The target was the protein with UniProt accession Q56419. Its binding site consisted of two helical stretches and the loops that follow them, faced by helices 2 and 3 of an 84-residue minibinder.

Target sequence: MEGRTLEEVQEEVFKRHGVLVPKKELEDLAKALEEAGLLLTEKVEARLKEEEEKLKRERPMRLAGLSYPEGEREARAFLEAFRASYPGEGEEARVLLMPHLEPSRVPEVYGAALAALEKTPPPERIYLVGVAHRPLKEKAAALPVPFQTPFGPALPDLPALQALDALLPFELFNTPLAFREEHSLELPLFFLKGRFPEARVLPLLVARRSPELGEALKVVLRDFPGLLVLAVDLSHVGPRFGDTPLTRTLAEEARRRDLGFLERLAEGEPEAALAFLGANPTRIDGVEVVASLLPLLRERKGKVLAHRLDLEAPTLSAVGAGTLVL

Starting binder: GSEDLEEELEQAIEEAEELAEQVEEHEEAGRVDEAIRAYYRLAKELTKISEAARRLGDEELFERAWREAIKAHKRAIELYEETK

Computed backbone of the complex, before any changes:
Amino acid sequence: MEGRTLEEVQEEVFKRHGVLVPKKELEDLAKALEEAGLLLTEKVEARLKEEEEKLKRERPMRLAGLSYPEGEREARAFLEAFRASYPGEGEEARVLLMPHLEPSRVPEVYGAALAALEKTPPPERIYLVGVAHRPLKEKAAALPVPFQTPFGPALPDLPALQALDALLPFELFNTPLAFREEHSLELPLFFLKGRFPEARVLPLLVARRSPELGEALKVVLRDFPGLLVLAVDLSHVGPRFGDTPLTRTLAEEARRRDLGFLERLAEGEPEAALAFLGANPTRIDGVEVVASLLPLLRERKGKVLAHRLDLEAPTLSAVGAGTLVL
Amino acid sequence: GSEDLEEELEQAIEEAEELAEQVEEHEEAGRVDEAIRAYYRLAKELTKISEAARRLGDEELFERAWREAIKAHKRAIELYEETK
Repeated sequence: MEGRTLEEVQEEVFKRHGVLVPKKELEDLAKALEEAGLLLTEKVEARLKEEEEKLKRERPMRLAGLSYPEGEREARAFLEAFRASYPGEGEEARVLLMPHLEPSRVPEVYGAALAALEKTPPPERIYLVGVAHRPLKEKAAALPVPFQTPFGPALPDLPALQALDALLPFELFNTPLAFREEHSLELPLFFLKGRFPEARVLPLLVARRSPELGEALKVVLRDFPGLLVLAVDLSHVGPRFGDTPLTRTLAEEARRRDLGFLERLAEGEPEAALAFLGANPTRIDGVEVVASLLPLLRERKGKVLAHRLDLEAPTLSAVGAGTLVL
Repeated sequence: GSEDLEEELEQAIEEAEELAEQVEEHEEAGRVDEAIRAYYRLAKELTKISEAARRLGDEELFERAWREAIKAHKRAIELYEETK
């Protein structure tokens, strides 16, 4: 009875079939359908609860054999091929911005991240901050379980995660199902775990701007030092994202916008970076992450190592990806 | 609204006071693991107090509760490291 009254259904049945179904029978049918819908809802909810319980123990690989190899030996060769696609040298990172776009589409951008990791002392832990592509119950979330990779499990830093949760006014461990298919963590993690096999991980997602997260992380990072990774993509332009078809001029504008944003971050001016974007209505999925982490980005100078605007010819669309060290 | 936020603040204050008593009891009794957990829970409630105060416009309580949340957090870390 999708937005129709029983009287309207009764009239339609009569018009179509010449049979007047008594209102009582339609009411009985509507009740039976509602009860069947409740049973289906219970099955779906039970399935989701089962998946949720599995995610309380571990997060399995979802993209092995699709975005990166399943086997450890092949995965190491894959890492080296990506490093080779970036001919430059990296720089030491205390903060690394890197993409979560499909790796084969932006190989030199991931290669630049690997170059930066080569110059970075192995951290005790990695604060991996991705973008939630599914709704979260709160502004941000974490999943304190091992994330499987071809290089073995990336173990959670439980003390640091507990400390972070304690300094947030909301429950940090709030939406396990949002992590099930979240590529913004899985794809960067493959590269990070391959280079830092002993580092523990804080797998974090941001759905909405959370100044509270940035203030809490500022405290937690003092007590639990580590590498901060912003796993974000840049401009999203073209019809796939609700814009006009991509042209050469629009692509050039998107590149300038991405680089202008990254360069302001590299000057230690994250508020200026966000203000620069505010006058240019565009979809950058990393905005909420940067806006949440301002206390960690202020006055931290660095360098843009790579950028690509990845063109999607079939959709006349593009996605920007960059590598920034701070 | 404001009335709901004030109720949240009152509940968090009551919980923080109870936890403050618990941490003292656990430390005096040498129950280190229980003390660590209680300090993290205390930091959590103090953080809630701080955020509620900020939203109510009470800057003094906001800053005081945040400082106390950090103290509880650091105490939990100190105890954790002593048992490491």

On the target, one side of the site ran from P159 to E171 and the other from E212 to F224. All structures and binding outcomes here were computed, not measured. Each round was compared with the baseline, the best design up to that point.

Round 1 made the substitution K48R in binder helix 2, where lysine had rested against target P169. The predicted outcome for binding was an improvement, and R48 entered the baseline. Arginine lay against the same proline, so the contacts alone did not explain the gain.

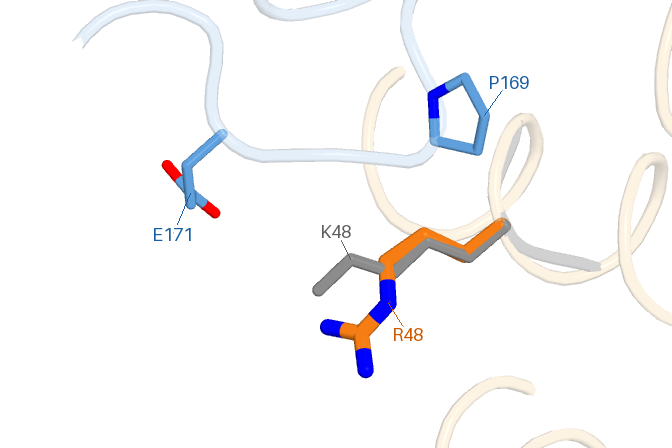
K48R near target P169 and E171, with the old side chain gray, the new one orange and target residues blue. Throughout, dashed lines are the polar contacts of just the one model drawn; the discussion ignores those that don't recur across predictions.

Round 2 tried H73Y in helix 3, replacing a histidine that touched target L167 and hydrogen-bonded to target D223. The computed consequence for complex formation was a large loss. The binder could no longer be placed reliably. Tyrosine was probably too long to fit beside L167 while preserving the hydrogen bond.

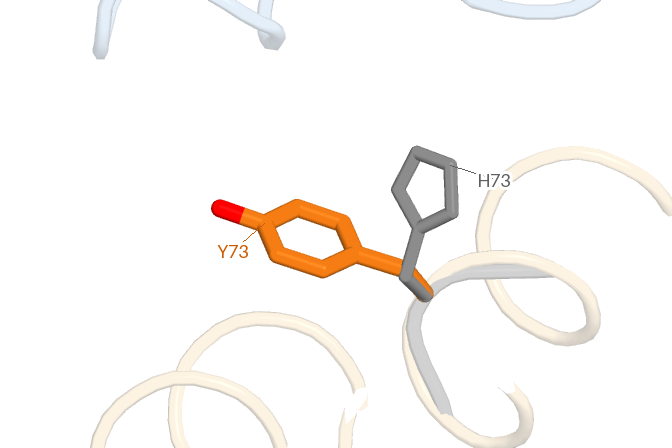
H73Y, with the old binder laid onto the new pose and no target residue close enough to draw.

Round 3 introduced A69S at a helix 3 alanine that only grazed target L167. Modelled association was strongly disfavored relative to the baseline, and the binding geometry was uncertain. So slight a contact hardly explained this, although a hydroxyl may have been costly in a tight, nonpolar space.

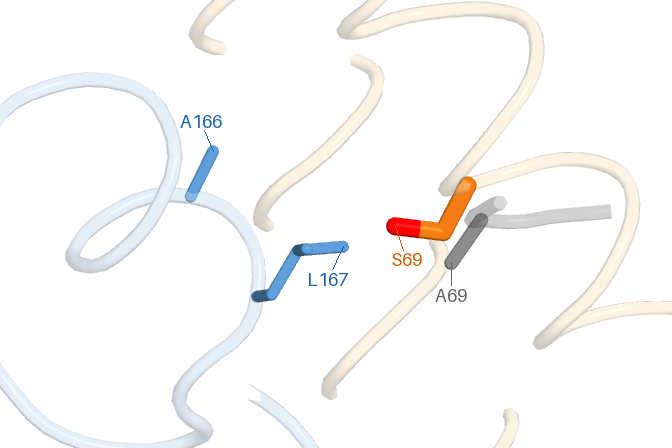
A69S beside target A166 and L167.

In round 4, E51H replaced a helix 2 glutamate that lay on target P169, near the like charge of target E212. Predicted binding was essentially unchanged, and E51 stayed. Histidine touched both residues, and binder R54 gained a salt bridge to target E215. Relieving the repulsion apparently counted for little.

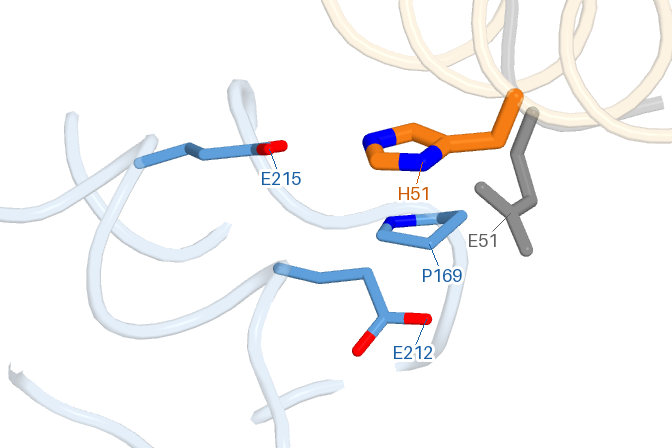
E51H with target P169, E212 and E215.

Round 5 returned to the alanine at the edge of target L167 with A69Y. The result was a large loss in predicted complex formation, with no dependable pose. A plausible reading was that an aromatic ring had no room there.

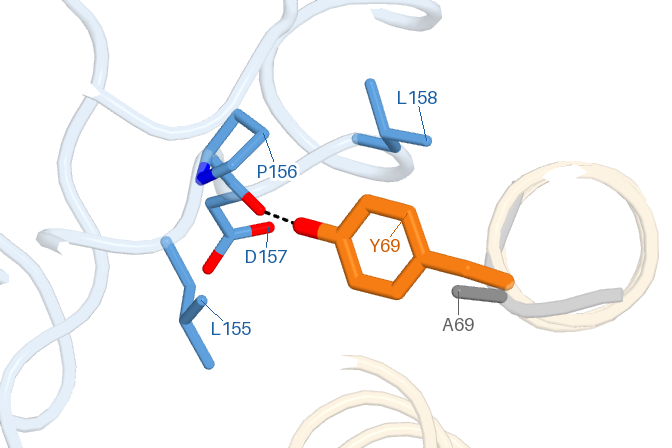
A69Y, with the old binder overlaid on the new pose, near target L155, P156, D157 and L158.

Round 6 tested R48S, shortening the side chain that covered target P169. Association was computed to be far less favorable than for the baseline. No trustworthy arrangement emerged, perhaps because serine was too small and polar to cover the proline ring.

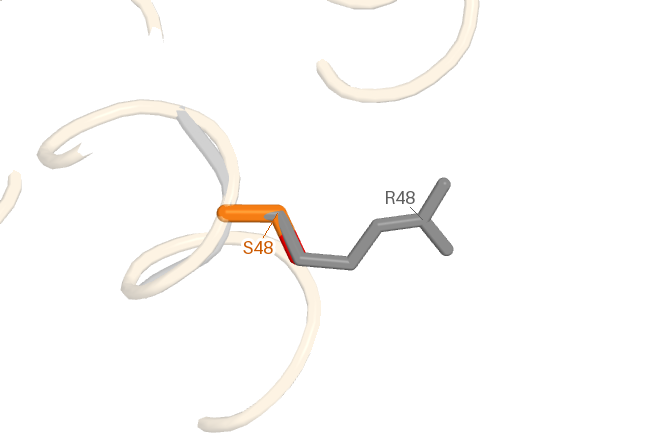
R48S, with the old binder superimposed on the new pose and no target residue within drawing range.

Round 7 combined T47A+I77V. Binder T47 had hydrogen-bonded to the backbone of target A166 and touched L167, L168 and P169, while binder I77 had leaned on target D223 and F224. Predicted binding improved, and both substitutions were carried forward. A47 touched only L167, and V77 kept the partners of isoleucine. Elsewhere, binder Y40 and A43 gained contact with target A166 and binder H73 with target V219, while binder K74 lost its salt bridge to target D223. Smaller side chains may have let the helices settle closer, but neither substitution could be credited alone.

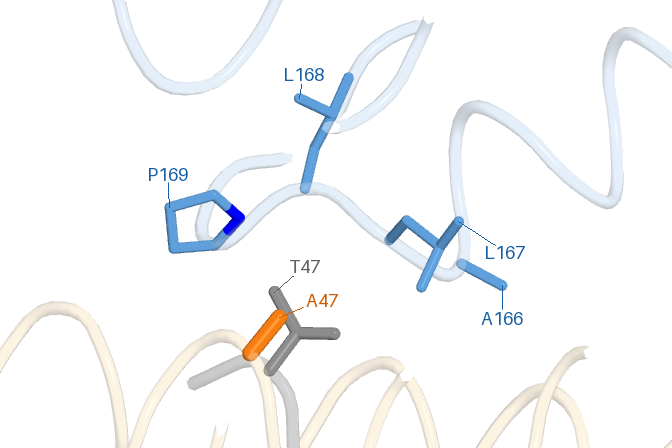
T47A with target A166, L167, L168 and P169.

Round 8 made K74S in helix 3, where the lysine now sat near the positive charge of target R222. This made no real difference to modelled complex formation, so the baseline stood. Serine hydrogen-bonded to R222, binder W66 reached target A216, and binder Y40 lost touch with target Q162. Trading the repulsion for a neutral hydrogen bond seemed insufficient.

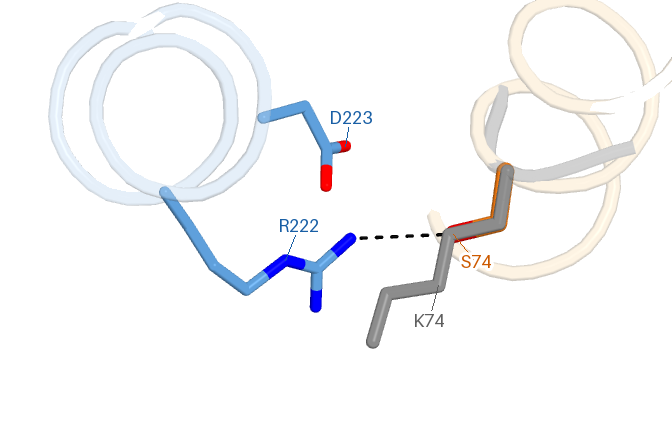
K74S beside target R222 and D223.

Round 9 tried R48L. In the baseline model, the arginine now both covered target P169 and formed a salt bridge with target E171. Predicted association was on par with the baseline, and R48 was retained. Leucine kept the proline contact without the salt bridge. Binder Y40, A43 and K74 also drew away from target Q162, A166 and R222, respectively. Taken with the serine result, this suggested that bulk over P169 mattered more than charge, with arginine and leucine perhaps covering it better than slender lysine.

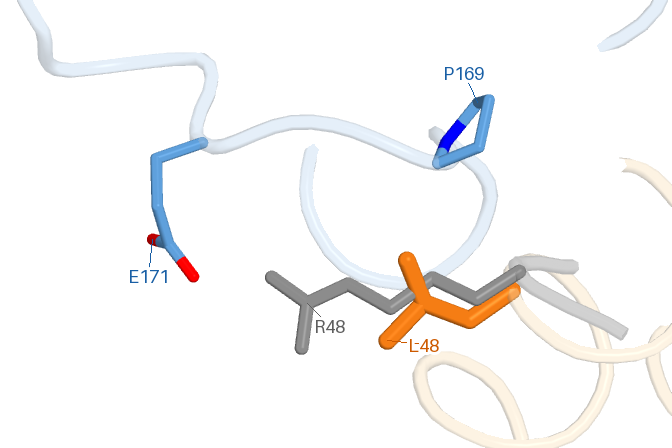
R48L with target P169 and E171.

In round 10, H73G removed the ring that lay against target L167 and V219 and hydrogen-bonded to D223. The expected outcome for binding was a steep decline, and the binder's placement became unreliable. Glycine presumably gave up those interactions and may also have loosened helix 3.

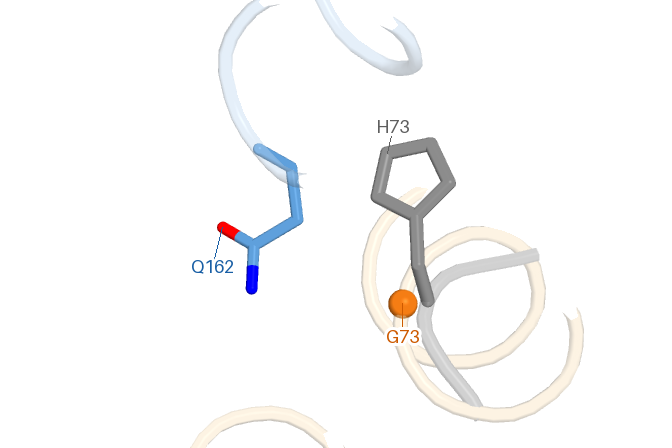
H73G, with the old binder laid over the new pose, near target Q162.

Round 11 applied K74D to the lysine next to target R222. The computed consequence for complex formation was a gain, and D74 joined the baseline. Aspartate formed a salt bridge with R222, despite lying near the like charge of target D223. Since serine had also removed the positive charge without benefit, the new charge pair was the likely cause.

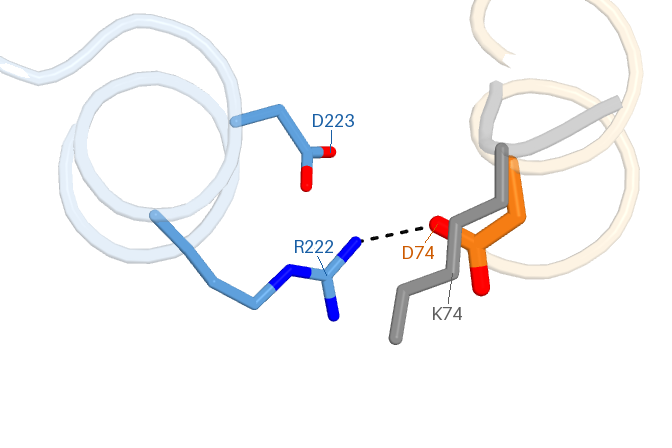
K74D beside target R222 and D223.

Round 12 reversed another charge with E51R, at a glutamate that touched target P169 and the similarly charged E212. Modelled association was level with the baseline, which kept E51. Arginine lay on P169 and hydrogen-bonded to its backbone, and binder A47 also reached that proline. As with histidine, the charge at this position appeared to matter little.

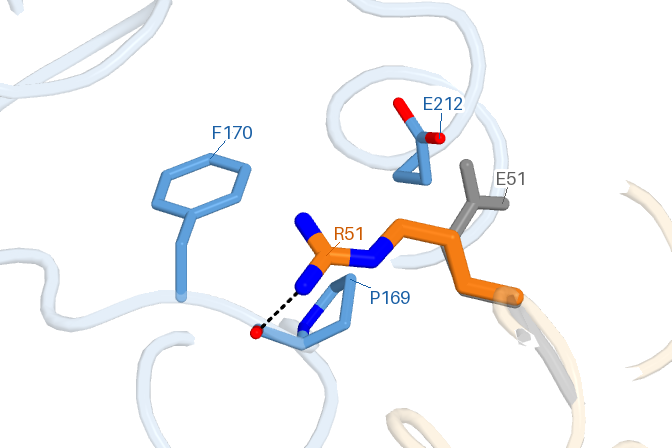
E51R with target P169, F170 and E212.

Round 13 paired E51N+A69W, changing the glutamate beside target P169 and E212 and the alanine that brushed target L167. Predicted binding fell sharply, leaving no credible pose. The earlier single substitutions pointed to crowding by tryptophan as the likelier cause, though the two effects were not separated.

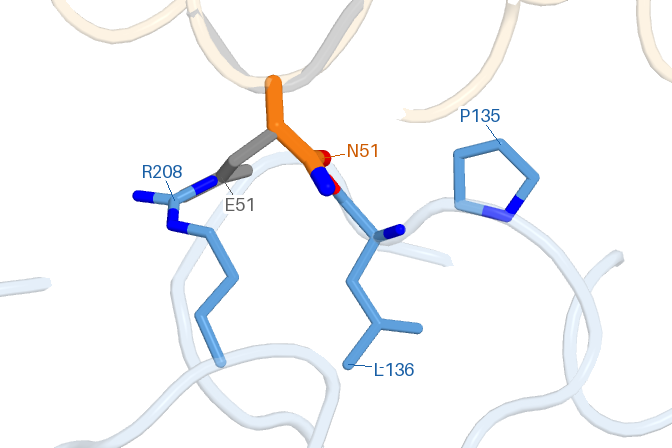
E51N, with the old binder overlaid on the new pose, near target P135, L136 and R208.

Round 14 made Y40M+K44H in helix 2. Binder Y40 had lain across target Q162, A163 and A166. Binder K44 had formed a salt bridge with target D165, hydrogen-bonded to the backbone of D165, L168 and F170, and met A166 through packing and a main-chain hydrogen bond. The modelled effect on complex formation was a heavy loss, and the pose was unresolved. Histidine probably could not replace lysine's long reach and charged tip among the backbone carbonyls, but losing the tyrosine may also have contributed.

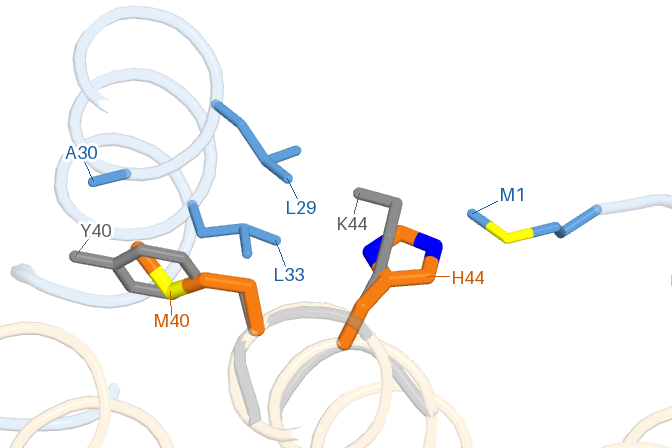
Y40M+K44H, with the old binder superimposed on the new pose, near target M1, L29, A30 and L33.

The best design overall carried T47A+K48R+K74D+I77V. It was predicted to bind far better than the starting binder, with a confidently modelled interface.

Final binder: GSEDLEEELEQAIEEAEELAEQVEEHEEAGRVDEAIRAYYRLAKELARISEAARRLGDEELFERAWREAIKAHDRAVELYEETK

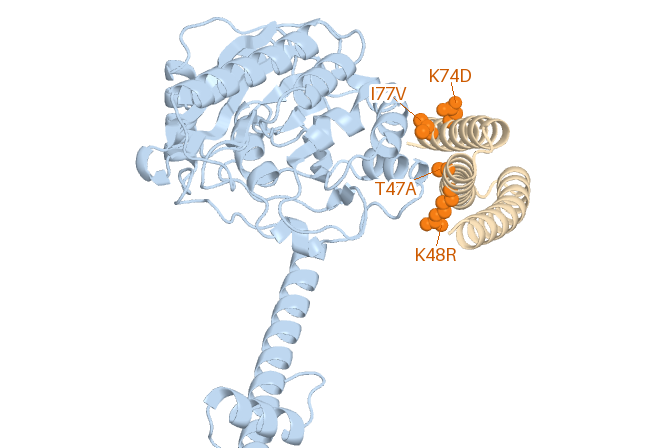
The whole final complex, with the target pale blue, the binder pale orange and side chains that differ from the start as orange spheres.

On binder helix 2, the predictions favored keeping K44 against target D165 and the adjoining loop backbone, together with Y40 over the target helix, although these were only tested jointly. Position 48 called for a substantial side chain, arginine or leucine, over target P169, whereas position 51 accepted glutamate, histidine or arginine. The smaller A47 and V77 were favored as a pair.

On helix 3, the predictions favored H73 against target L167, V219 and D223, and aspartate at 74 facing target R222. Binder W66, I70 and Y80 supplied further packing but were never varied. The changes to avoid, by these predictions, were serine at 48, tyrosine or glycine at 73, replacing Y40 and K44 together, and polar or bulky replacements for A69, which tolerated none of those tried despite scarcely meeting the target.